# Fitting a Minibinder to a Prevotellaceae Helicase

The surface covered by this binder was made largely of loops, with aromatic side chains set among polar and charged ones. It belonged to a helicase from Prevotellaceae, of which the sequence below may be a single domain. The binder, a helical protein of 93 residues, met it with its second and third helices.

Target sequence: MTQADLVRLYFAKGDVYNSWSYCFNEQCPLAQECAHYLSVTYKKPEQTNGYAIYPDAYHDKKCEHFLQLRLIKMAYGFEKILDELKRKDEGSFRVHMTSYFGSNTSYYRYKLGQTGLVPEQQQYILQWCKGRGYTNMRFDRYTEEVNY

Starting binder: DKELEELLEEIEEEAEKIMEAVAAFLKKNKGKYDGKKAAKLFKALRAFVQQATKDFKDDLKNAPARARGLILKNFKAMLRSAARNFVKELFSN

Computed backbone of the complex, before any changes:
Amino acid sequence: MTQADLVRLYFAKGDVYNSWSYCFNEQCPLAQECAHYLSVTYKKPEQTNGYAIYPDAYHDKKCEHFLQLRLIKMAYGFEKILDELKRKDEGSFRVHMTSYFGSNTSYYRYKLGQTGLVPEQQQYILQWCKGRGYTNMRFDRYTEEVNY
Amino acid sequence: DKELEELLEEIEEEAEKIMEAVAAFLKKNKGKYDGKKAAKLFKALRAFVQQATKDFKDDLKNAPARARGLILKNFKAMLRSAARNFVKELFSN
């Protein structure tokens, strides 16, 4: 997938915030790899003012605003994992992950798939399981999502 | 929404930190710039940061949780760029 494809998907998903900065510097060596430049095609024509990135932002072979979007494999819910745990490990898992997520409320949002797990969180959970002899665990649902 | 409240506070903190850093820079370099020019540029910077703070806080409030991280990242980049441009203009002819 190209950066242009990722920007298209991100704008189609509707995650773009109102103060998004557009960059109109087609002479920038990074332009074809920068979300701020590639997003200009999706700026609403009725938007006649707002935040912009000016050509001077590129200097010394870099830009402070340079941004690339990525496809991230998100996971949702870990009820299938809990179903595979022995009863003694379920209690330990809940206590440990409640602490990891910061609250009981957050734990349930992640468990039920209401909030997505980023790859780092997925690996944390899987490593905890691996440490107790559980391998080949899968989360309840996976999606590829455009993010930063 | 505890996460949103924390991010709104972080927006305010980042705005305050950038203004304090520029103020400290001006104090450290007193005598190396035109005072009237510095006052004019600082007033413009403050107005910009205040408006951006308001806009990005509104963006955080309207965004789904998954999009909030990028809003904060881009806000920080914008503040750093604004501070750099302030210094550049301060010492330009």
């Amino acid at each position: 997938m190209t950066q242009a494809d990722l920007v298209r998907l991100y704008f189609a998903k509707g995650d773009v915030y109102n103060s998004w900065s557009y960059c109109f510097n087609e002479q920038c060596p990074l332009a074809q790899e920068c979300a701020h430049y590639l997003s200009v095609t999706y700026k609403k024509p009725e938007q006649t003012n707002g935040y912009a990135i000016y050509p001077d932002a590129y200097h010394d072979k870099k830009c402070e605003h340079f941004l690339q979007l990525r496809l991230i494999k998100m996971a949702y819910g870990f009820e299938k994992i809990l179903d595979e745990l022995k009863r003694k490990d379920e209690g330990s898992f809940r206590v440990h992950m409640t602490s990891y997520f910061g609250s009981n409320t957050s734990y349930y949002r992640y468990k039920l798939g209401q909030t997505g797990l980023v790859p780092e969180q997925q690996q944390y959970i899987l490593q905890w399981c691996k440490g107790r002899g559980y391998t080949n665990m899968r989360f309840d649902r996976y999606t590829e999502e455009v993010n930063y | 929404d505890k996460e949103l409240e924390e991010l709104l506070e972080e927006i305010e903190e980042e705005a305050e930190k950038i203004m304090e850093a520029v103020a400290a820079f001006l104090k450290k370099n007193k005598g190396k710039y035109d005072g009237k020019k510095a006052a004019k540029l600082f007033k413009a910077l403050r107005a910009f940061v205040q408006q951006a703070t308001k806009d990005f806080k509104d963006d955080l409030k309207n965004a789904p949780a998954r999009a909030r991280g990028l809003i904060l990242k881009n806000f920080k980049a914008m503040l750093r760029s604004a501070a750099r441009n302030f210094v550049k203009e301060l010492f330009s002819n």

All structures and binding effects described here came from computation, and none was measured. In each round, mutations were made on the best design so far, called the baseline, and judged against it.

## Round 1: Arg66Val

Arg66Val, in the binder's third helix, gave a large predicted loss. Arg66 had formed a salt bridge with target Asp15, lain against the like-charged Lys13, and hydrogen-bonded through its backbone to Asn147. With valine, the binder could not be placed reliably. A short, uncharged side chain cannot replace the salt bridge, which may explain the result.

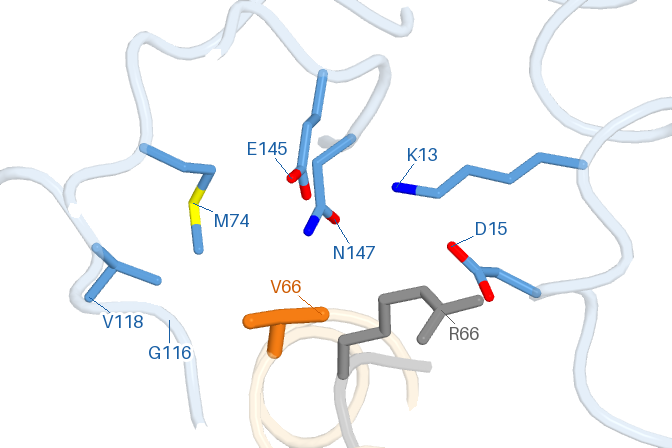
Arg66Val near target Lys13, Asp15 and Asn147, with the old side chain in gray, the new one in orange and target residues in blue. In every panel, a dashed line is a polar contact in that particular model; the description keeps to bonds found in a majority of the models.

## Round 2: Pro64Phe and Ile71Phe

Together, Pro64Phe and Ile71Phe were strongly disfavored by the calculation. Binder Pro64, in a loop, had only grazed target Asp15, while Ile71 in the third helix rested on target Tyr17. No dependable complex emerged. The rings may have crowded the interface, or losing proline may have altered the loop, but neither mutation could be blamed individually.

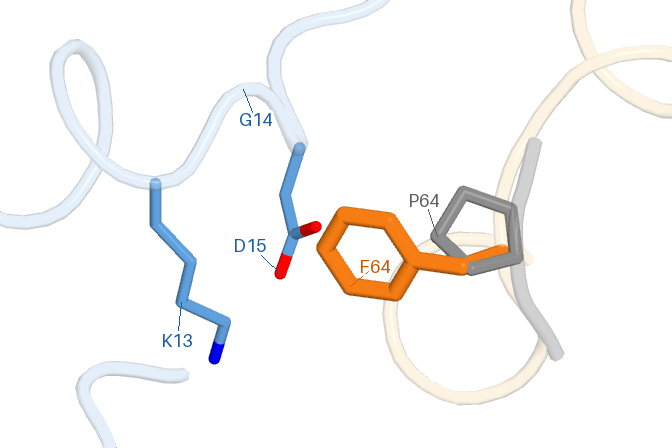
Pro64Phe near target Lys13, Gly14 and Asp15, with the variant laid onto the earlier design's pose.

## Round 3: Phe56Trp

The predicted effect of Phe56Trp was sharply negative. From the second helix, binder Phe56 had packed against target Tyr17, Ser19 and Tyr51. Tryptophan left the binding arrangement uncertain, suggesting that its double ring was too large for the space.

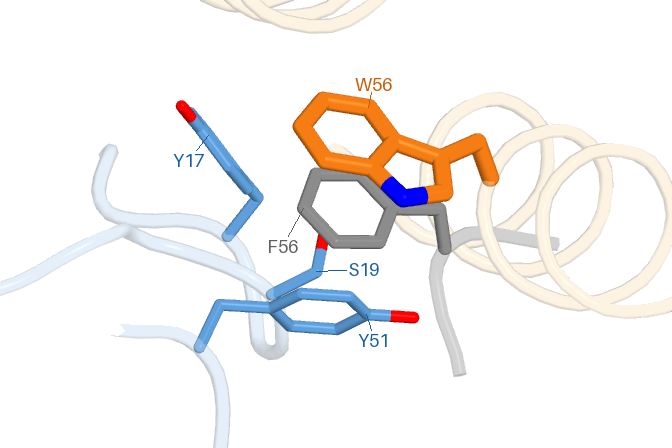
Phe56Trp among target Tyr17, Ser19 and Tyr51.

## Round 4: Gly69Gln

A large predicted loss followed Gly69Gln. This glycine in the third helix had only brushed target Tyr148, and the variant had no well-defined position on the target. So slight a contact explained little, although glycine may have allowed a close approach that glutamine obstructed.

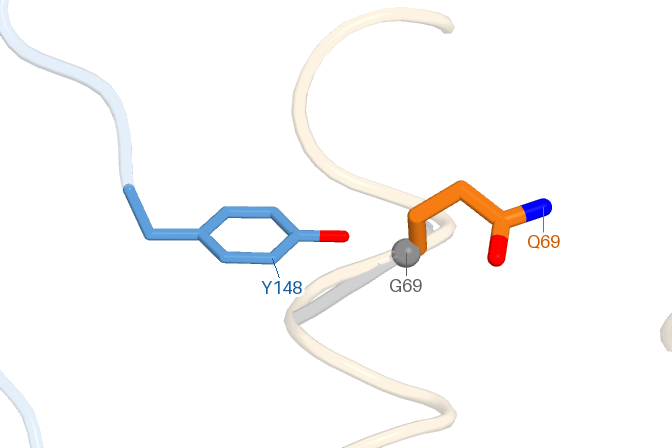
Gly69Gln beside target Tyr148.

## Round 5: Phe56Tyr

Phe56Tyr produced a predicted gain and became the baseline. Like phenylalanine, tyrosine packed against target Tyr17 and Ser19. It gave up the Tyr51 contact and added a hydrogen bond to the Ser19 backbone. Elsewhere, the salt bridge to target Glu64 passed from binder Arg84 to Arg80. A single ring seemed to suit the site, but with several contacts changing, the gain could not be assigned to the hydroxyl group.

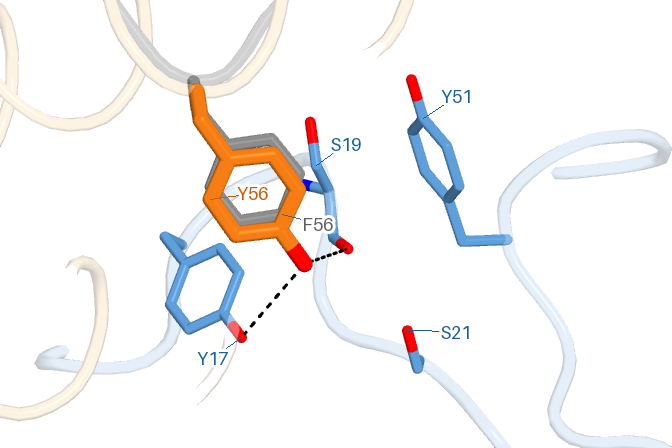
Phe56Tyr with target Tyr17, Ser19, Ser21 and Tyr51.

## Round 6: Arg66Gln

The calculation heavily disfavored Arg66Gln. Arginine had packed against target Lys13 and Asp15 and paired with the latter's charge, whereas glutamine yielded no reliable complex. Glutamine is longer than valine and can form hydrogen bonds, so polarity alone appeared to be a poor substitute for arginine's charge and reach.

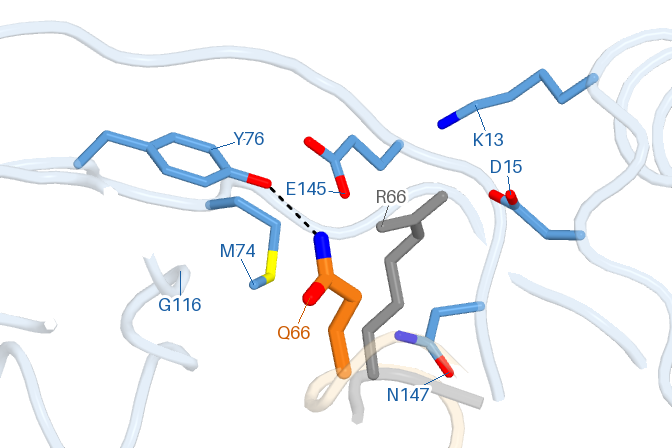
Arg66Gln near target Lys13, Asp15, Glu145 and Asn147.

## Round 7: Leu70Glu

For Leu70Glu, the predicted effect was strongly negative. Binder Leu70, in the third helix, had nestled among target Tyr10, Trp20, Leu67 and Tyr148. The variant could not be positioned with any certainty. Burying a carboxylate in this largely nonpolar patch would strip away its water with little compensation, a likely reason for the loss.

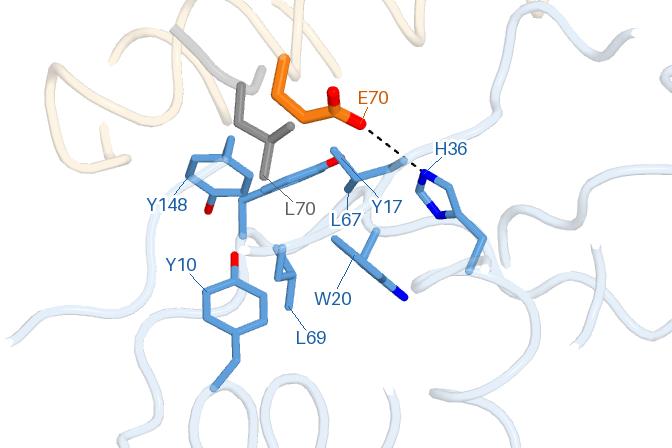
Leu70Glu among target Tyr10, Trp20, Leu67 and Tyr148.

## Round 8: Asn74Asp

Asn74Asp was favored by the calculation and was carried forward. In the third helix, binder Asn74 had hydrogen-bonded to target Tyr17. Aspartate kept that bond, packed against the same residue and added a hydrogen bond to target His36. Binder Asp59 and Arg80 also gained packing against target Asn18 and Glu64, respectively. Aspartate is nearly the same size as asparagine, and its carboxylate probably suited a site offering two hydrogen-bond donors.

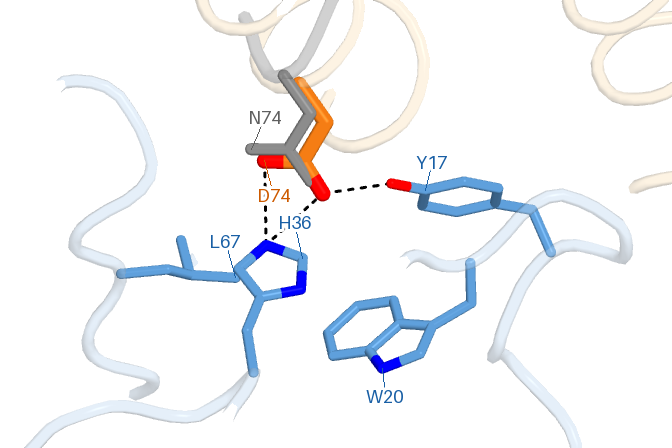
Asn74Asp with target Tyr17, Trp20, His36 and Leu67.

## Round 9: Asp74Tyr

Asp74Tyr brought a large predicted loss. The bonds to target Tyr17 and His36 disappeared, and the tyrosine instead bonded to the backbone of His65 and Phe66 and packed against His65 and Leu67. The whole binder shifted. Its Ala63 met target Tyr17 and its Asp55 and Asp59 gained contacts with Asn18, but Tyr56 left Tyr17 and Asp59 stopped packing against Ser19. The ring apparently could not fit where aspartate had, and the new contacts did not compensate.

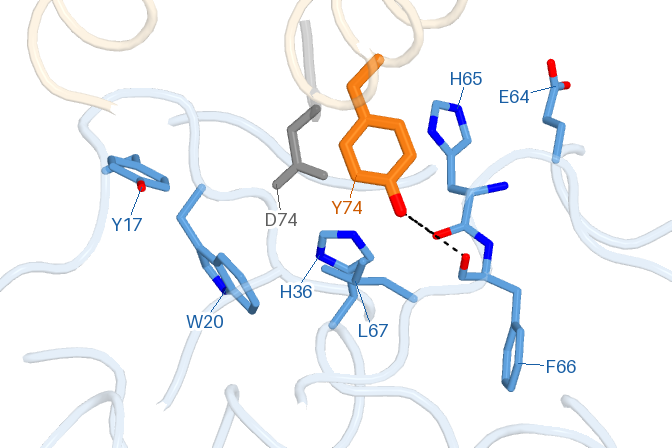
Asp74Tyr with target Tyr17, His36, His65, Phe66 and Leu67.

## Round 10: Lys2Gly and Ala52Ile

Lys2Gly and Ala52Ile jointly gave a predicted gain, and both entered the baseline. Binder position 2, in the first helix, had no persistent target contact before or after. In the second helix, Ala52 had scarcely reached target Tyr51, whereas isoleucine packed against it. Binder Ala77 and Met78 also gained contact with target His65. Fuller nonpolar coverage of Tyr51 was a plausible cause, but neither mutation was tested alone.

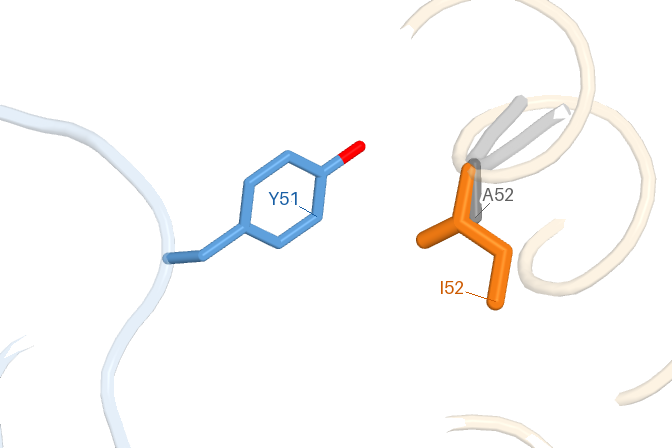
Ala52Ile beside target Tyr51.

## Round 11: Arg80Lys and Arg84Lys

The predicted effect of Arg80Lys with Arg84Lys, both in the third helix, was about neutral, and the arginines stayed. Lys80 still touched target Glu64 but lacked arginine's salt bridge. Lys84 took up that bridge, abandoning Arg84's hydrogen bonds to target His59 and the Asp56 backbone. Binder Lys88 also lost its salt bridge to target Asp56. This edge of the interface seemed to accept more than one arrangement of charges.

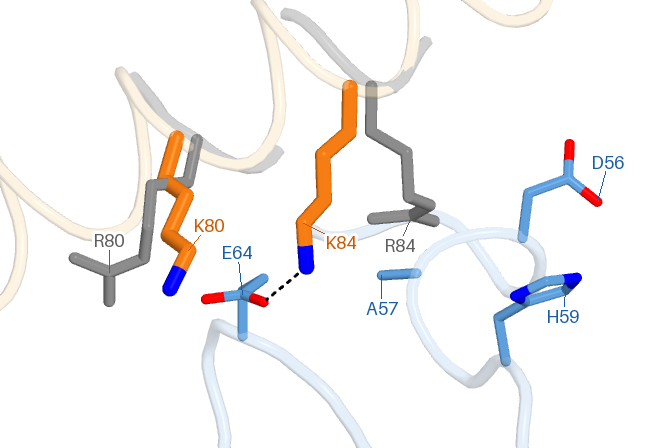
Arg80Lys and Arg84Lys near target Asp56, His59 and Glu64.

## Round 12: Tyr56Phe

Reverting with Tyr56Phe left predicted binding essentially unchanged, so tyrosine was retained. Both rings packed against target Tyr17 and Ser19, and in this baseline tyrosine no longer showed its hydrogen bond to Ser19. Binder Ala77 lost contact with target His65, and Arg84 and Lys88 lost their bonds to target Asp56, at no clear cost. The advantage seen in round 5 thus appeared to depend on the surrounding design.

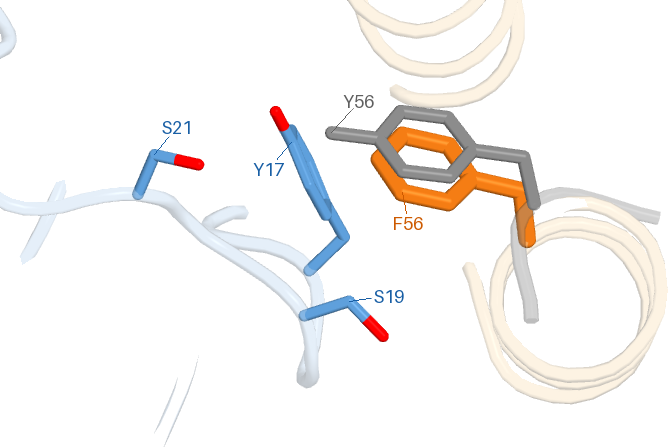
Tyr56Phe with target Tyr17, Ser19 and Ser21.

## Round 13: Arg80Glu

Arg80Glu was neither favored nor disfavored by the calculation, and the baseline stood. Arginine's salt bridge with target Glu64 was lost, and the new glutamate made only glancing contact. However, binder Ser81 and Arg84 now packed against Glu64, with Arg84 supplying a salt bridge. This handover probably cushioned the charge reversal.

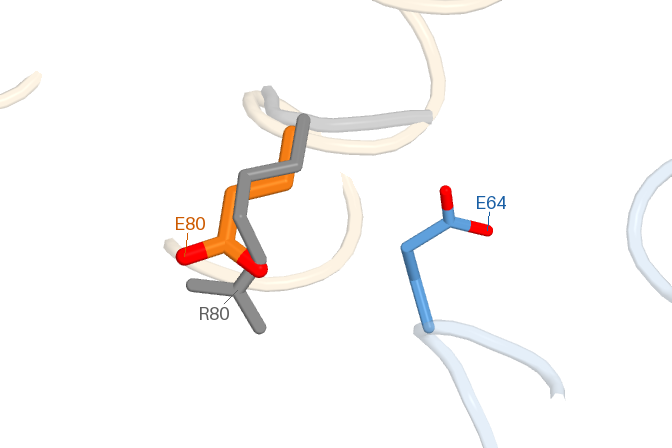
Arg80Glu beside target Glu64.

## Round 14: Arg66His

With Arg66His, the predicted loss was large. Histidine packed against target Met74, giving up the salt bridge to Asp15 and the backbone bond to Asn147. Binder Ala77 gained contact with target Glu64, but Leu70 lost Tyr10 and Lys73 lost Tyr148. Being shorter than arginine and mostly uncharged, histidine presumably could not anchor this end of the helix.

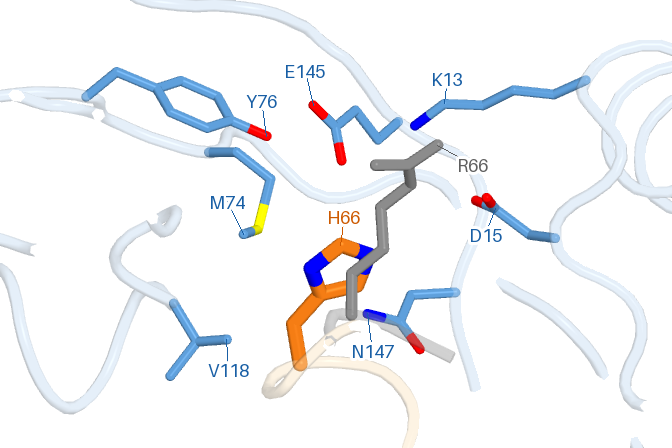
Arg66His near target Lys13, Asp15, Met74 and Asn147.

## Round 15: Lys73Asp

Lys73Asp had a strongly negative predicted effect. Binder Lys73, in the third helix, had lain against target Leu67 and Tyr148, and aspartate left no trustworthy model of the complex. Lysine's hydrocarbon stem can cover nonpolar surface, so its loss may have mattered, as may the new negative charge beside binder Asp74.

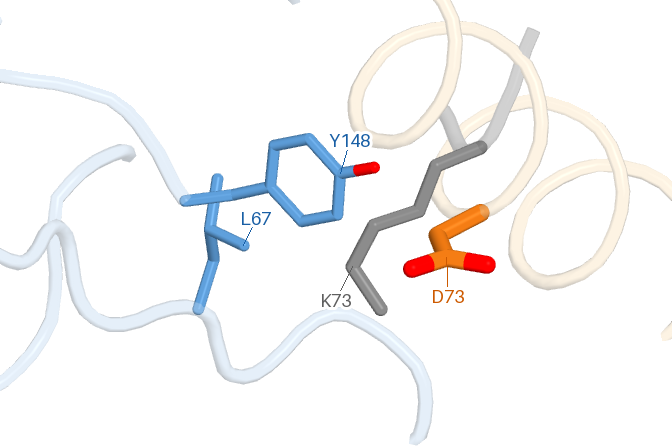
Lys73Asp near target Leu67 and Tyr148.

## What the target asks of a binder

The best design was the baseline from round 10, carrying Lys2Gly, Ala52Ile, Phe56Tyr and Asn74Asp. Its modelled interface was well defined, and it showed a large predicted gain over the start.

Final binder: DGELEELLEEIEEEAEKIMEAVAAFLKKNKGKYDGKKAAKLFKALRAFVQQITKDYKDDLKNAPARARGLILKDFKAMLRSAARNFVKELFSN

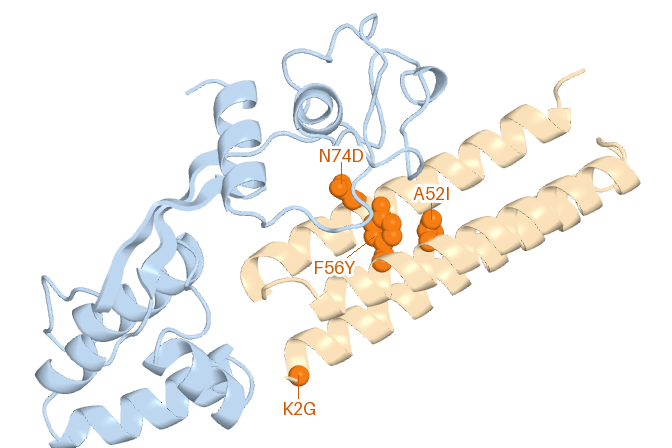
The final complex, with the target in pale blue, the binder in pale orange and side chains that differ from the start as orange spheres.

The predictions favored arginine at binder position 66, facing target Asp15, and leucine at 70, against Tyr10, Leu67 and Tyr148. They also favored lysine's long side chain at 73 and a compact hydrogen-bond acceptor at 74, preferably aspartate, for target Tyr17 and His36. Position 56 suited a single aromatic ring, and isoleucine at 52 may have helped by covering target Tyr51.

Binder Asp55, Asp59 and Ser81 hydrogen-bonded to target Tyr51, Ser19 and His65, respectively, but were never varied. Positions 80 and 84 were tolerant, although every variant there kept a positive partner for target Glu64.

The predictions argued against shorter, neutral residues at binder position 66, acidic ones at 70 or 73, and added bulk in the form of Trp56, Gln69, Tyr74 or the Phe64 and Phe71 pair.